# Fitting a nanobody to a Fis family regulator

The surface this nanobody covers is a stretch of strand flanked by helices and loops, where hydrophobic side chains lie among charged ones. It belongs to a Fis family transcriptional regulator from Alteromonadales.

Target sequence: MRKSDKKLDNQIVKALTQVCHSALEDIDGFEWLTHTVNFDNFPESLKVVCIFDRNAKLAHYLKSDNKDSLTLMITKSLVDIGVELKNAQNQIELDSEENCTLYHGGNWRKRLA

Starting nanobody: QLQLVESGGGLVQAGGSLRLSCTASGRTGRMGWFRQGPGKEREFVARITRSGGYTYYADSVKGRFTISRDNAKNTLYLQMNSLKSEDTAVYYCAAESFAVVRPFDDYESWGKGTRVTVSS

Backbone model:
């Protein structure tokens, strides 16, 4: 990883940490988020994965008046550091600990690979 | 800076049980237990979600160890049953700070460890 890529990744982490803080306060069932990126194909390869505890909570979020709030917060936070997602709908994913347990035994490394 | 303090380690005979505790100085995200045996690399033991609803275990301890947490007390537990000599290690508590984004395998804070010795 180049020094410039490391610096940019640190900026992404900092921006997404602010989103994580807000989501933990405002969104029932939100647990955590993470990202993956390949800087040789940036920003197209950037994926942000938002993880809920239960599928029932994820479904409630998707039916709520605030169903776009994670996408909006993530997109704005990234724009503030000069990162514009090419296709936010495909680059921001929602998932759950329940699904990771059901399909990958709780192993997020395996599920996100 | 989040502080983690483990306790409950000791000497136990094979087949016995111990309960480890880890008290955090503040709110935490995901938490886990790791261990390091004599002359070995540190290895994953168990992980628990922020809410406590979901757990994941290393194959070597599945069915014998139970991870749990009490968020009102900022405390993580490891119930260790049917202990074997190969469970002898220093056990470390690890935690993410509340609301901090980390790679999914990375923990921000670590305790100093508590020693478990399983005699045959």
């Amino acid at each position: 990883m180049r020094k410039s890529d490391k610096k940019l990744d640190n900026q992404i982490v900092k921006a997404l940490t602010q989103v994580c803080h807000s989501a933990l306060e405002d969104i029932d069932g939100f647990e955590w988020l993470t990202h993956t990126v390949n800087f040789d194909n940036f920003p197209e390869s950037l994926k942000v994965v938002c993880i809920f505890d239960r599928n029932a909570k994820l479904a409630h979020y998707l039916k709520s008046d605030n169903k776009d709030s994670l996408t909006l917060m993530i997109t704005k936070s990234l724009v503030d550091i000069g990162v514009e997602l090419k296709n936010a709908q495909n680059q921001i994913e929602l998932d759950s600990e329940e699904n990771c347990t059901l399909y990958h035994g709780g192993n997020w490394r395996k599920r996100l690979a | 800076q989040l502080q983690l303090v483990e306790s409950g380690g000791g000497l136990v005979q094979a087949g016995g049980s111990l309960r480890l505790s880890c008290t955090a100085s503040g709110r935490t995200g995901r938490m886990g237990w790791f261990r390091q045996g004599p002359g070995k690399e540190r290895e994953f033991v168990a992980r628990i979600t922020r809410s406590g609803g979901y757990t994941y275990y290393a194959d070597s301890v599945k069915g014998r160890f139970t991870i749990s947490r009490d968020n009102a007390k900022n405390t993580l537990y490891l119930q260790m049953n049917s202990l074997k000599s190969e469970d002898t290690a220093v056990y470390y508590c690890a935690a993410e700070s509340f609301a901090v984004v980390r790679p999914f395998d990375d923990y921000e804070s670590w305790g100093k460890g508590t020693r478990v010795t399983v005699s045959s």

Numbering runs sequentially along each chain, not by an antibody scheme. The interfaces are computer models, and the effects on binding are predicted from them rather than measured. Each design mutates the current lead, initially the starting nanobody, and only improvements carry forward.

## 1. R47→H

Binder R47 hydrogen-bonds to the backbone of target G106. What happens with R47→H?

Prediction: The mutation is predicted to diminish binding. Histidine loses that bond and only grazes target E97, probably because it lacks arginine's reach.

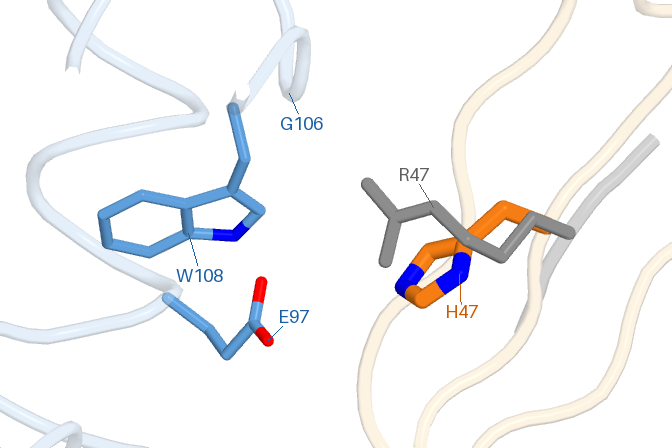
R47→H near target E97, G106 and W108, with the old side chain gray, the new one orange and target residues blue. In every panel, a dashed line is a polar contact in that particular model; the description keeps to bonds found in a majority of the models.

## 2. Y54→K

Binder Y54 hydrogen-bonds to target R54 and rests against target E97, E98 and T101. How does Y54→K fare among these charges?

Prediction: Binding is predicted to diminish sharply. The model cannot place the binder reliably, so no contacts are available to explain why.

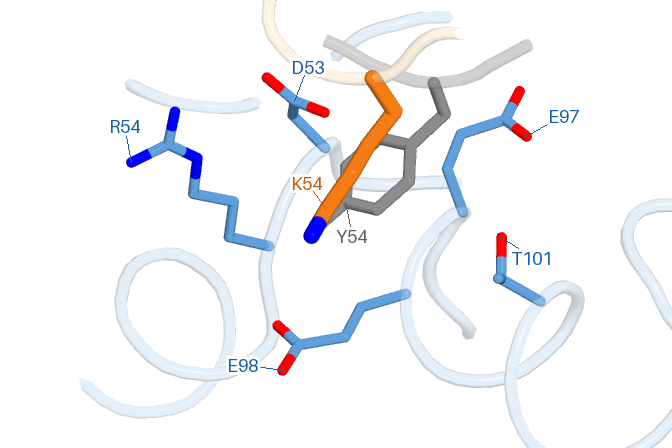
Y54→K beside target D53, R54, E97, E98 and T101.

## 3. R27→I and R50→K

Binder R27 brushes target E25, while binder R50 contacts target L24, bonds to the F30 backbone and forms a salt bridge with E31. What do R27→I and R50→K do together?

Prediction: The pair is predicted to diminish binding. Binder I27 has no stable partner, and K50 keeps only its backbone bond to target E31. Lysine may be unable to reproduce arginine's several hydrogen bonds, though neither mutation is tested alone.

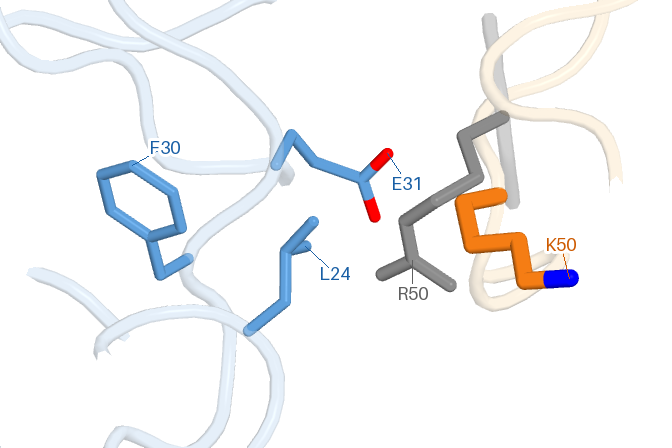
R50→K with target L24, F30 and E31.

## 4. R102→T

Binder R102 makes only glancing contact with target T34. Does R102→T matter?

Prediction: Predicted binding stays about level, and the current lead stands. Threonine's backbone bonds to target T34, but an extra hydrogen bond need not bring a net gain.

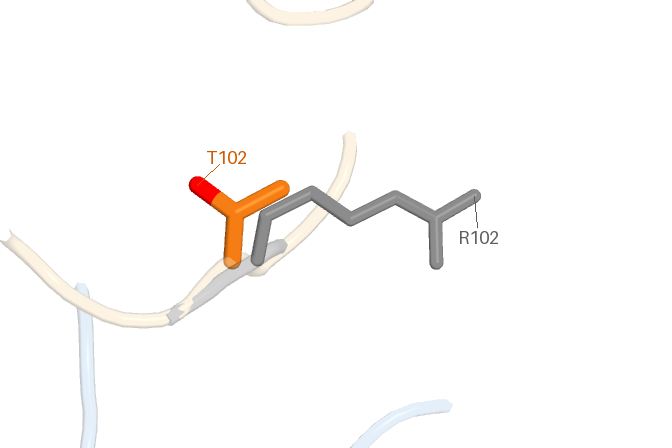
R102→T, with no target residue close enough to be drawn.

## 5. Y54→T and V101→L

Binder Y54 meets target R54, E97, E98 and T101, while binder V101 nestles against target L16, T17, C20 and L33. What should we expect from Y54→T with V101→L?

Prediction: This design is predicted to boost binding and becomes the current lead. Binder T54 hydrogen-bonds to target D53, as binder T49 and S51 now do too. Leucine lies against target V13, L16 and L33. Small hydroxyl groups plausibly suit the aspartate, and leucine the hydrophobic patch, but their contributions cannot be separated here.

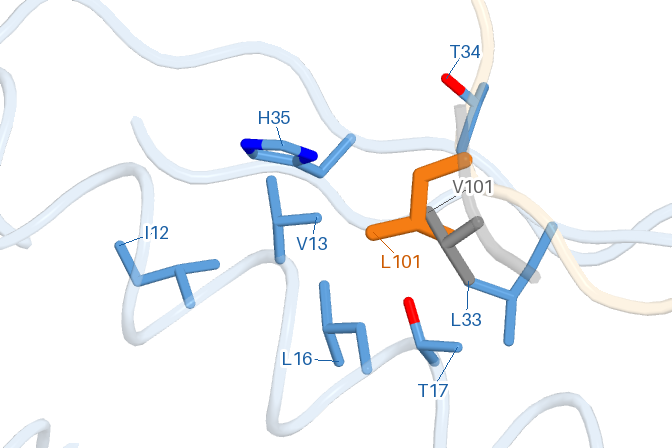
V101→L among target V13, L16, T17 and L33.

## 6. T54→F

Binder T54 bonds to target D53 and touches target E97. Which way does T54→F move binding?

Prediction: Phenylalanine is predicted to diminish binding. Its ring covers target D53, R54, E97, E98 and T101, yet binder positions 49, 53 and 54 lose their hydrogen bonds to that aspartate. The polar network seems worth more than broader contact.

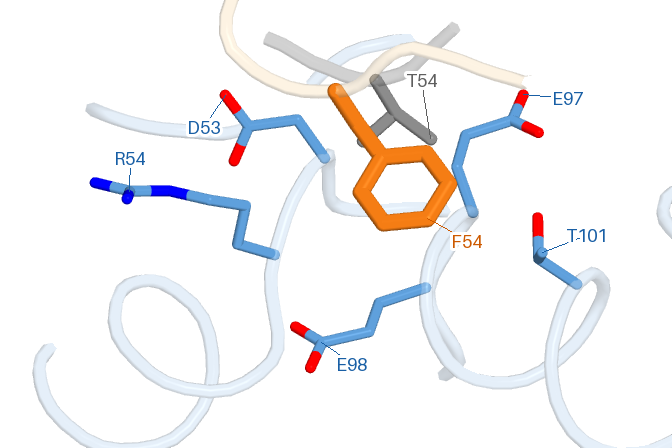
T54→F against target D53, R54, E97, E98 and T101.

## 7. A99→G and D106→E

Binder A99 leans on target C20 and H21, and binder D106 has no lasting target contact. What comes of A99→G plus D106→E?

Prediction: Binding is predicted to change little, so neither is kept. Glycine skims target T17, C20, H21 and L24, and the glutamate finds no partner. Alanine's methyl group may contribute little.

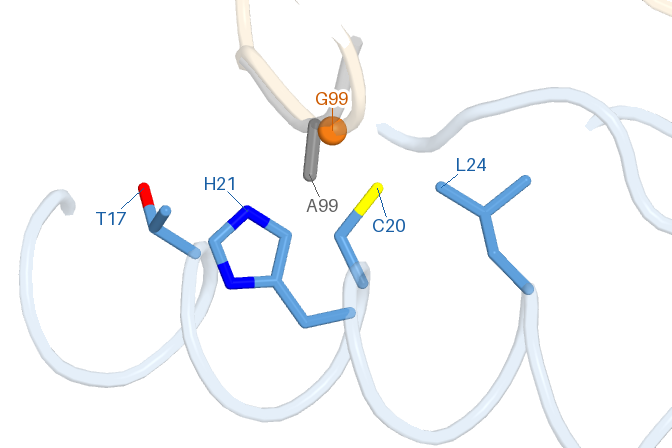
A99→G near target T17, C20, H21 and L24.

## 8. S51→K and F104→W

Binder S51 hydrogen-bonds to target E31 and D53, and binder F104 sits against target W108, R109 and L112. How are S51→K and F104→W received?

Prediction: Together they are predicted to diminish binding. Lysine loses serine's side-chain bonds, binder R50 loses its salt bridge to target E31, and tryptophan misses target W108. Either larger side chain could be a poor fit, despite new salt bridges elsewhere.

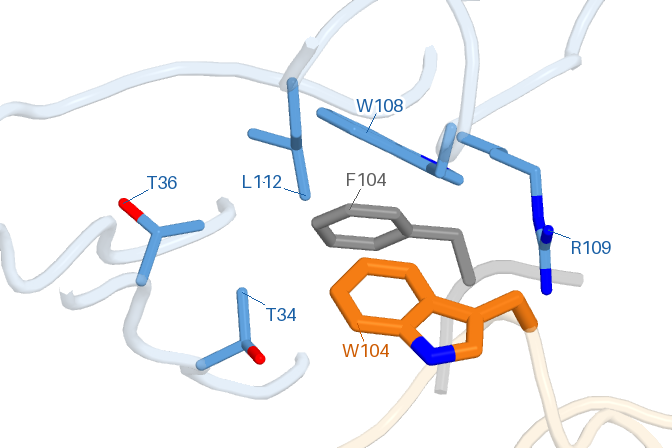
F104→W with target T34, W108, R109 and L112.

## 9. R102→Q

Binder R102 lightly brushes target W32 and T34. What if R102→Q removes its charge?

Prediction: Modelled binding is essentially unchanged, and arginine stays. Glutamine just reaches target W32, suggesting that this side chain does little in the current lead.

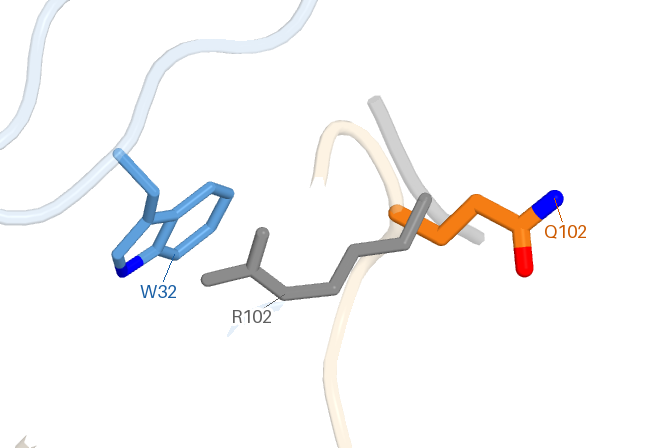
R102→Q beside target W32.

## 10. T49→R and F104→T

Binder T49 bonds to target D53 and contacts target E97, while binder F104 covers target W108, R109 and L112. Where do T49→R and F104→T take us?

Prediction: They are predicted to diminish binding greatly, and no dependable arrangement of the complex emerges. Arginine might crowd the network around target D53, but the threonine could also be responsible.

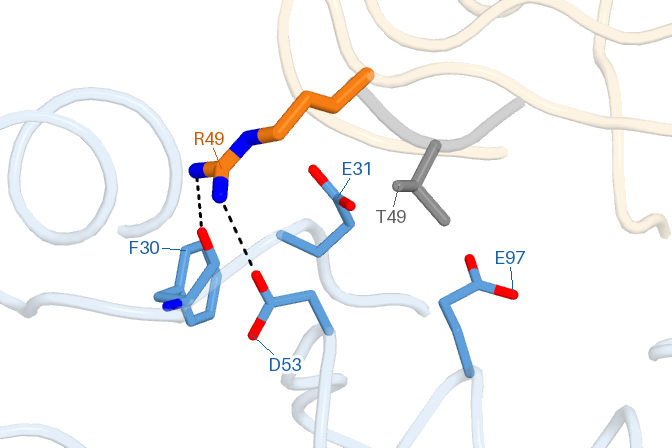
T49→R near target F30, E31, D53 and E97.

## 11. T49→S and F104→P

Again binder T49 meets target D53 and E97, and binder F104 meets target W108, R109 and L112. What about T49→S with F104→P?

Prediction: This pairing is predicted to boost binding, and both mutations join the current lead. Serine preserves the bond to target D53. Proline fits against target W32 and W108, and its backbone bonds to target R109. Its rigid ring may hold the loop in a useful shape, although serine's share is unknown.

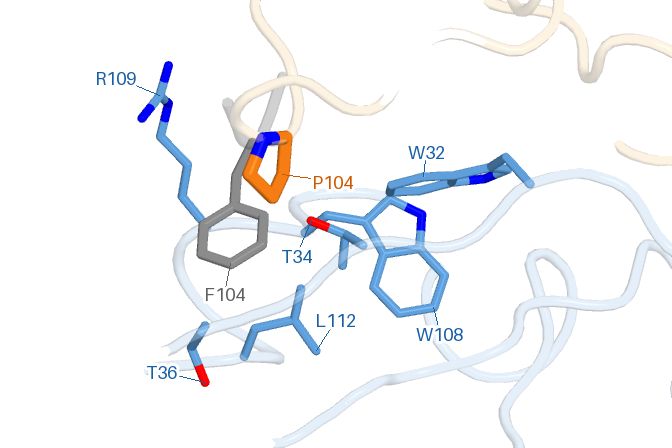
F104→P among target W32, T34, W108, R109 and L112.

## 12. T54→R and A99→L

Binder T54 bonds to target D53, and binder A99 hovers near target T17, C20, H21 and L24. What follows from T54→R and A99→L?

Prediction: Binding is predicted to diminish steeply, with no trustworthy placement of the binder. The earlier lysine result suggests that long, positive side chains suit binder position 54 poorly, but leucine may also lack room.

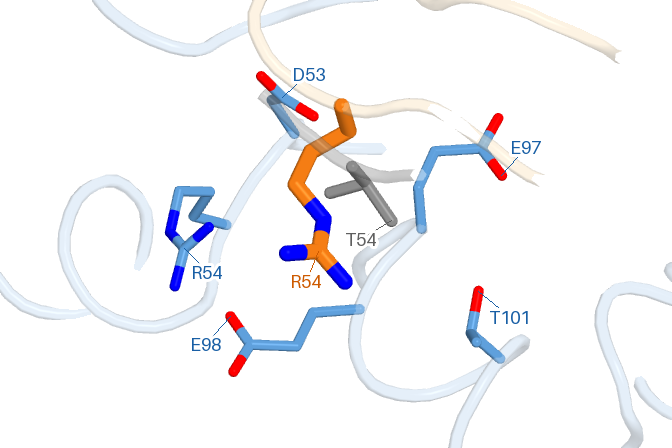
Binder T54→R beside target D53, R54, E97, E98 and T101.

## 13. A99→G

Binder A99 still only grazes target T17, C20, H21 and L24. What does A99→G do alone?

Prediction: Here glycine is predicted to boost binding, and it is kept. It makes little contact itself, but binder V100 settles against target L16 and L33, and binder L101 forms a backbone-to-backbone hydrogen bond with target L33. Glycine probably lets the loop approach the strand. The contrast with design 7 could reflect the intervening mutations or the absence of D106→E.

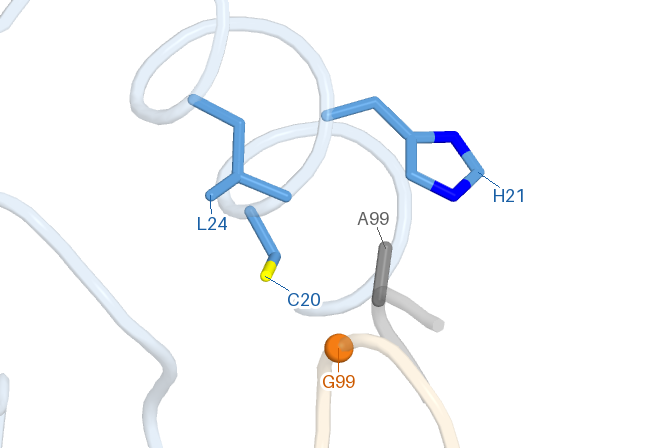
A99→G with target C20, H21 and L24.

## 14. P103→D

Binder P103 rests against target R109. How does P103→D compare?

Prediction: Aspartate is predicted to boost binding and enters the current lead. It forms a salt bridge with target R109, while binder G99 gains a backbone bond to target L33. Charge pairing is the likely benefit, perhaps helped by a freer backbone.

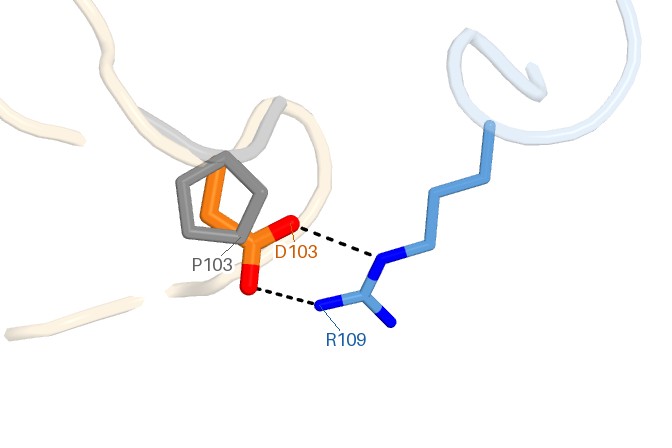
P103→D beside target R109.

## 15. Y56→R

Binder Y56 lies across target T101 and G105. What is the effect of Y56→R?

Prediction: The swap is predicted to diminish binding. Arginine bonds to the backbone of target G105 but leaves target T101, and binder D105 loses close contact with target R109. A flat ring may suit this surface better.

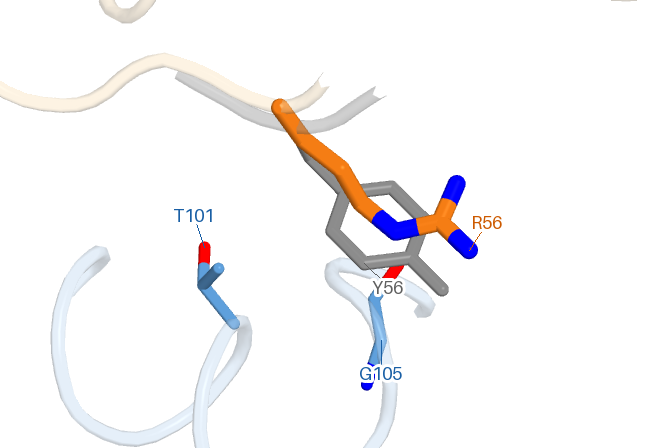
Y56→R against target T101 and G105.

## 16. G52→S and P104→I

Binder G52 skims target D53, while binder P104 contacts target W32, T34 and W108 and bonds to R109. How do G52→S and P104→I fare?

Prediction: This design is predicted to diminish binding severely, and its geometry is too uncertain to interpret. Glycine and proline both shape backbones, so either replacement could distort a loop.

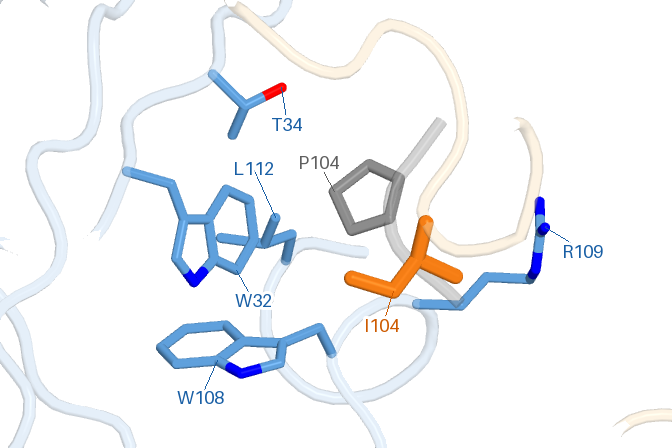
P104→I among target W32, T34, W108, R109 and L112.

## 17. R102→S and D105→Y

Binder R102 now forms a salt bridge with target D9 and contacts target N10 and V13. Binder D105 touches target N107 and bonds to the backbone of target W108 and R109. What do R102→S and D105→Y bring?

Prediction: They are predicted to diminish binding greatly. Serine merely brushes target T34, tyrosine only leans on target R109, and binder R30 loses its salt bridge to target E97. Lost polar contacts probably explain the drop, though neither mutation is isolated. The earlier tolerance at binder position 102 may no longer apply.

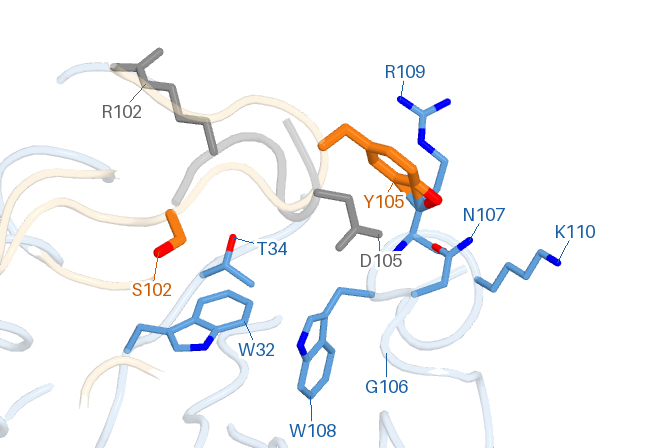
R102→S and D105→Y near target W32, T34, N107, W108 and R109.

## What this target wants

Design 14 is the best overall, with predicted binding far above the start and a confidently modelled interface. It carries T49→S, Y54→T, A99→G, V101→L, P103→D and F104→P.

Final nanobody: QLQLVESGGGLVQAGGSLRLSCTASGRTGRMGWFRQGPGKEREFVARISRSGGTTYYADSVKGRFTISRDNAKNTLYLQMNSLKSEDTAVYYCAAESFGVLRDPDDYESWGKGTRVTVSS

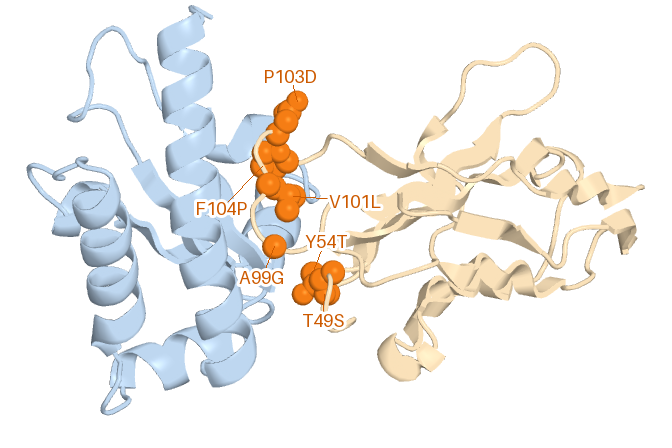
The final complex, with the target pale blue, the binder pale orange and side chains that differ from the start as orange spheres.

The predictions favor small hydroxyl side chains at binder positions 49, 51 and 54, gathered around target D53. Nearby, they favor binder R47 reaching the target backbone, binder R30 and R50 pairing with target E97 and E31, and an aromatic binder Y56.

In the binder's long loop, they favor G99 for backbone pairing with target L33, hydrophobic V100 and L101, and P104 against target W32 and W108. Binder R102 and D103 complement target D9 and R109, while binder D105 holds the target backbone.

They argue against bulky or positive side chains at binder position 54 and against replacing R47 with histidine or Y56 with arginine. Less certainly, since those mutations come in pairs, they discourage enlarging binder positions 49, 51 and 52 or giving up R50, P104 or D105.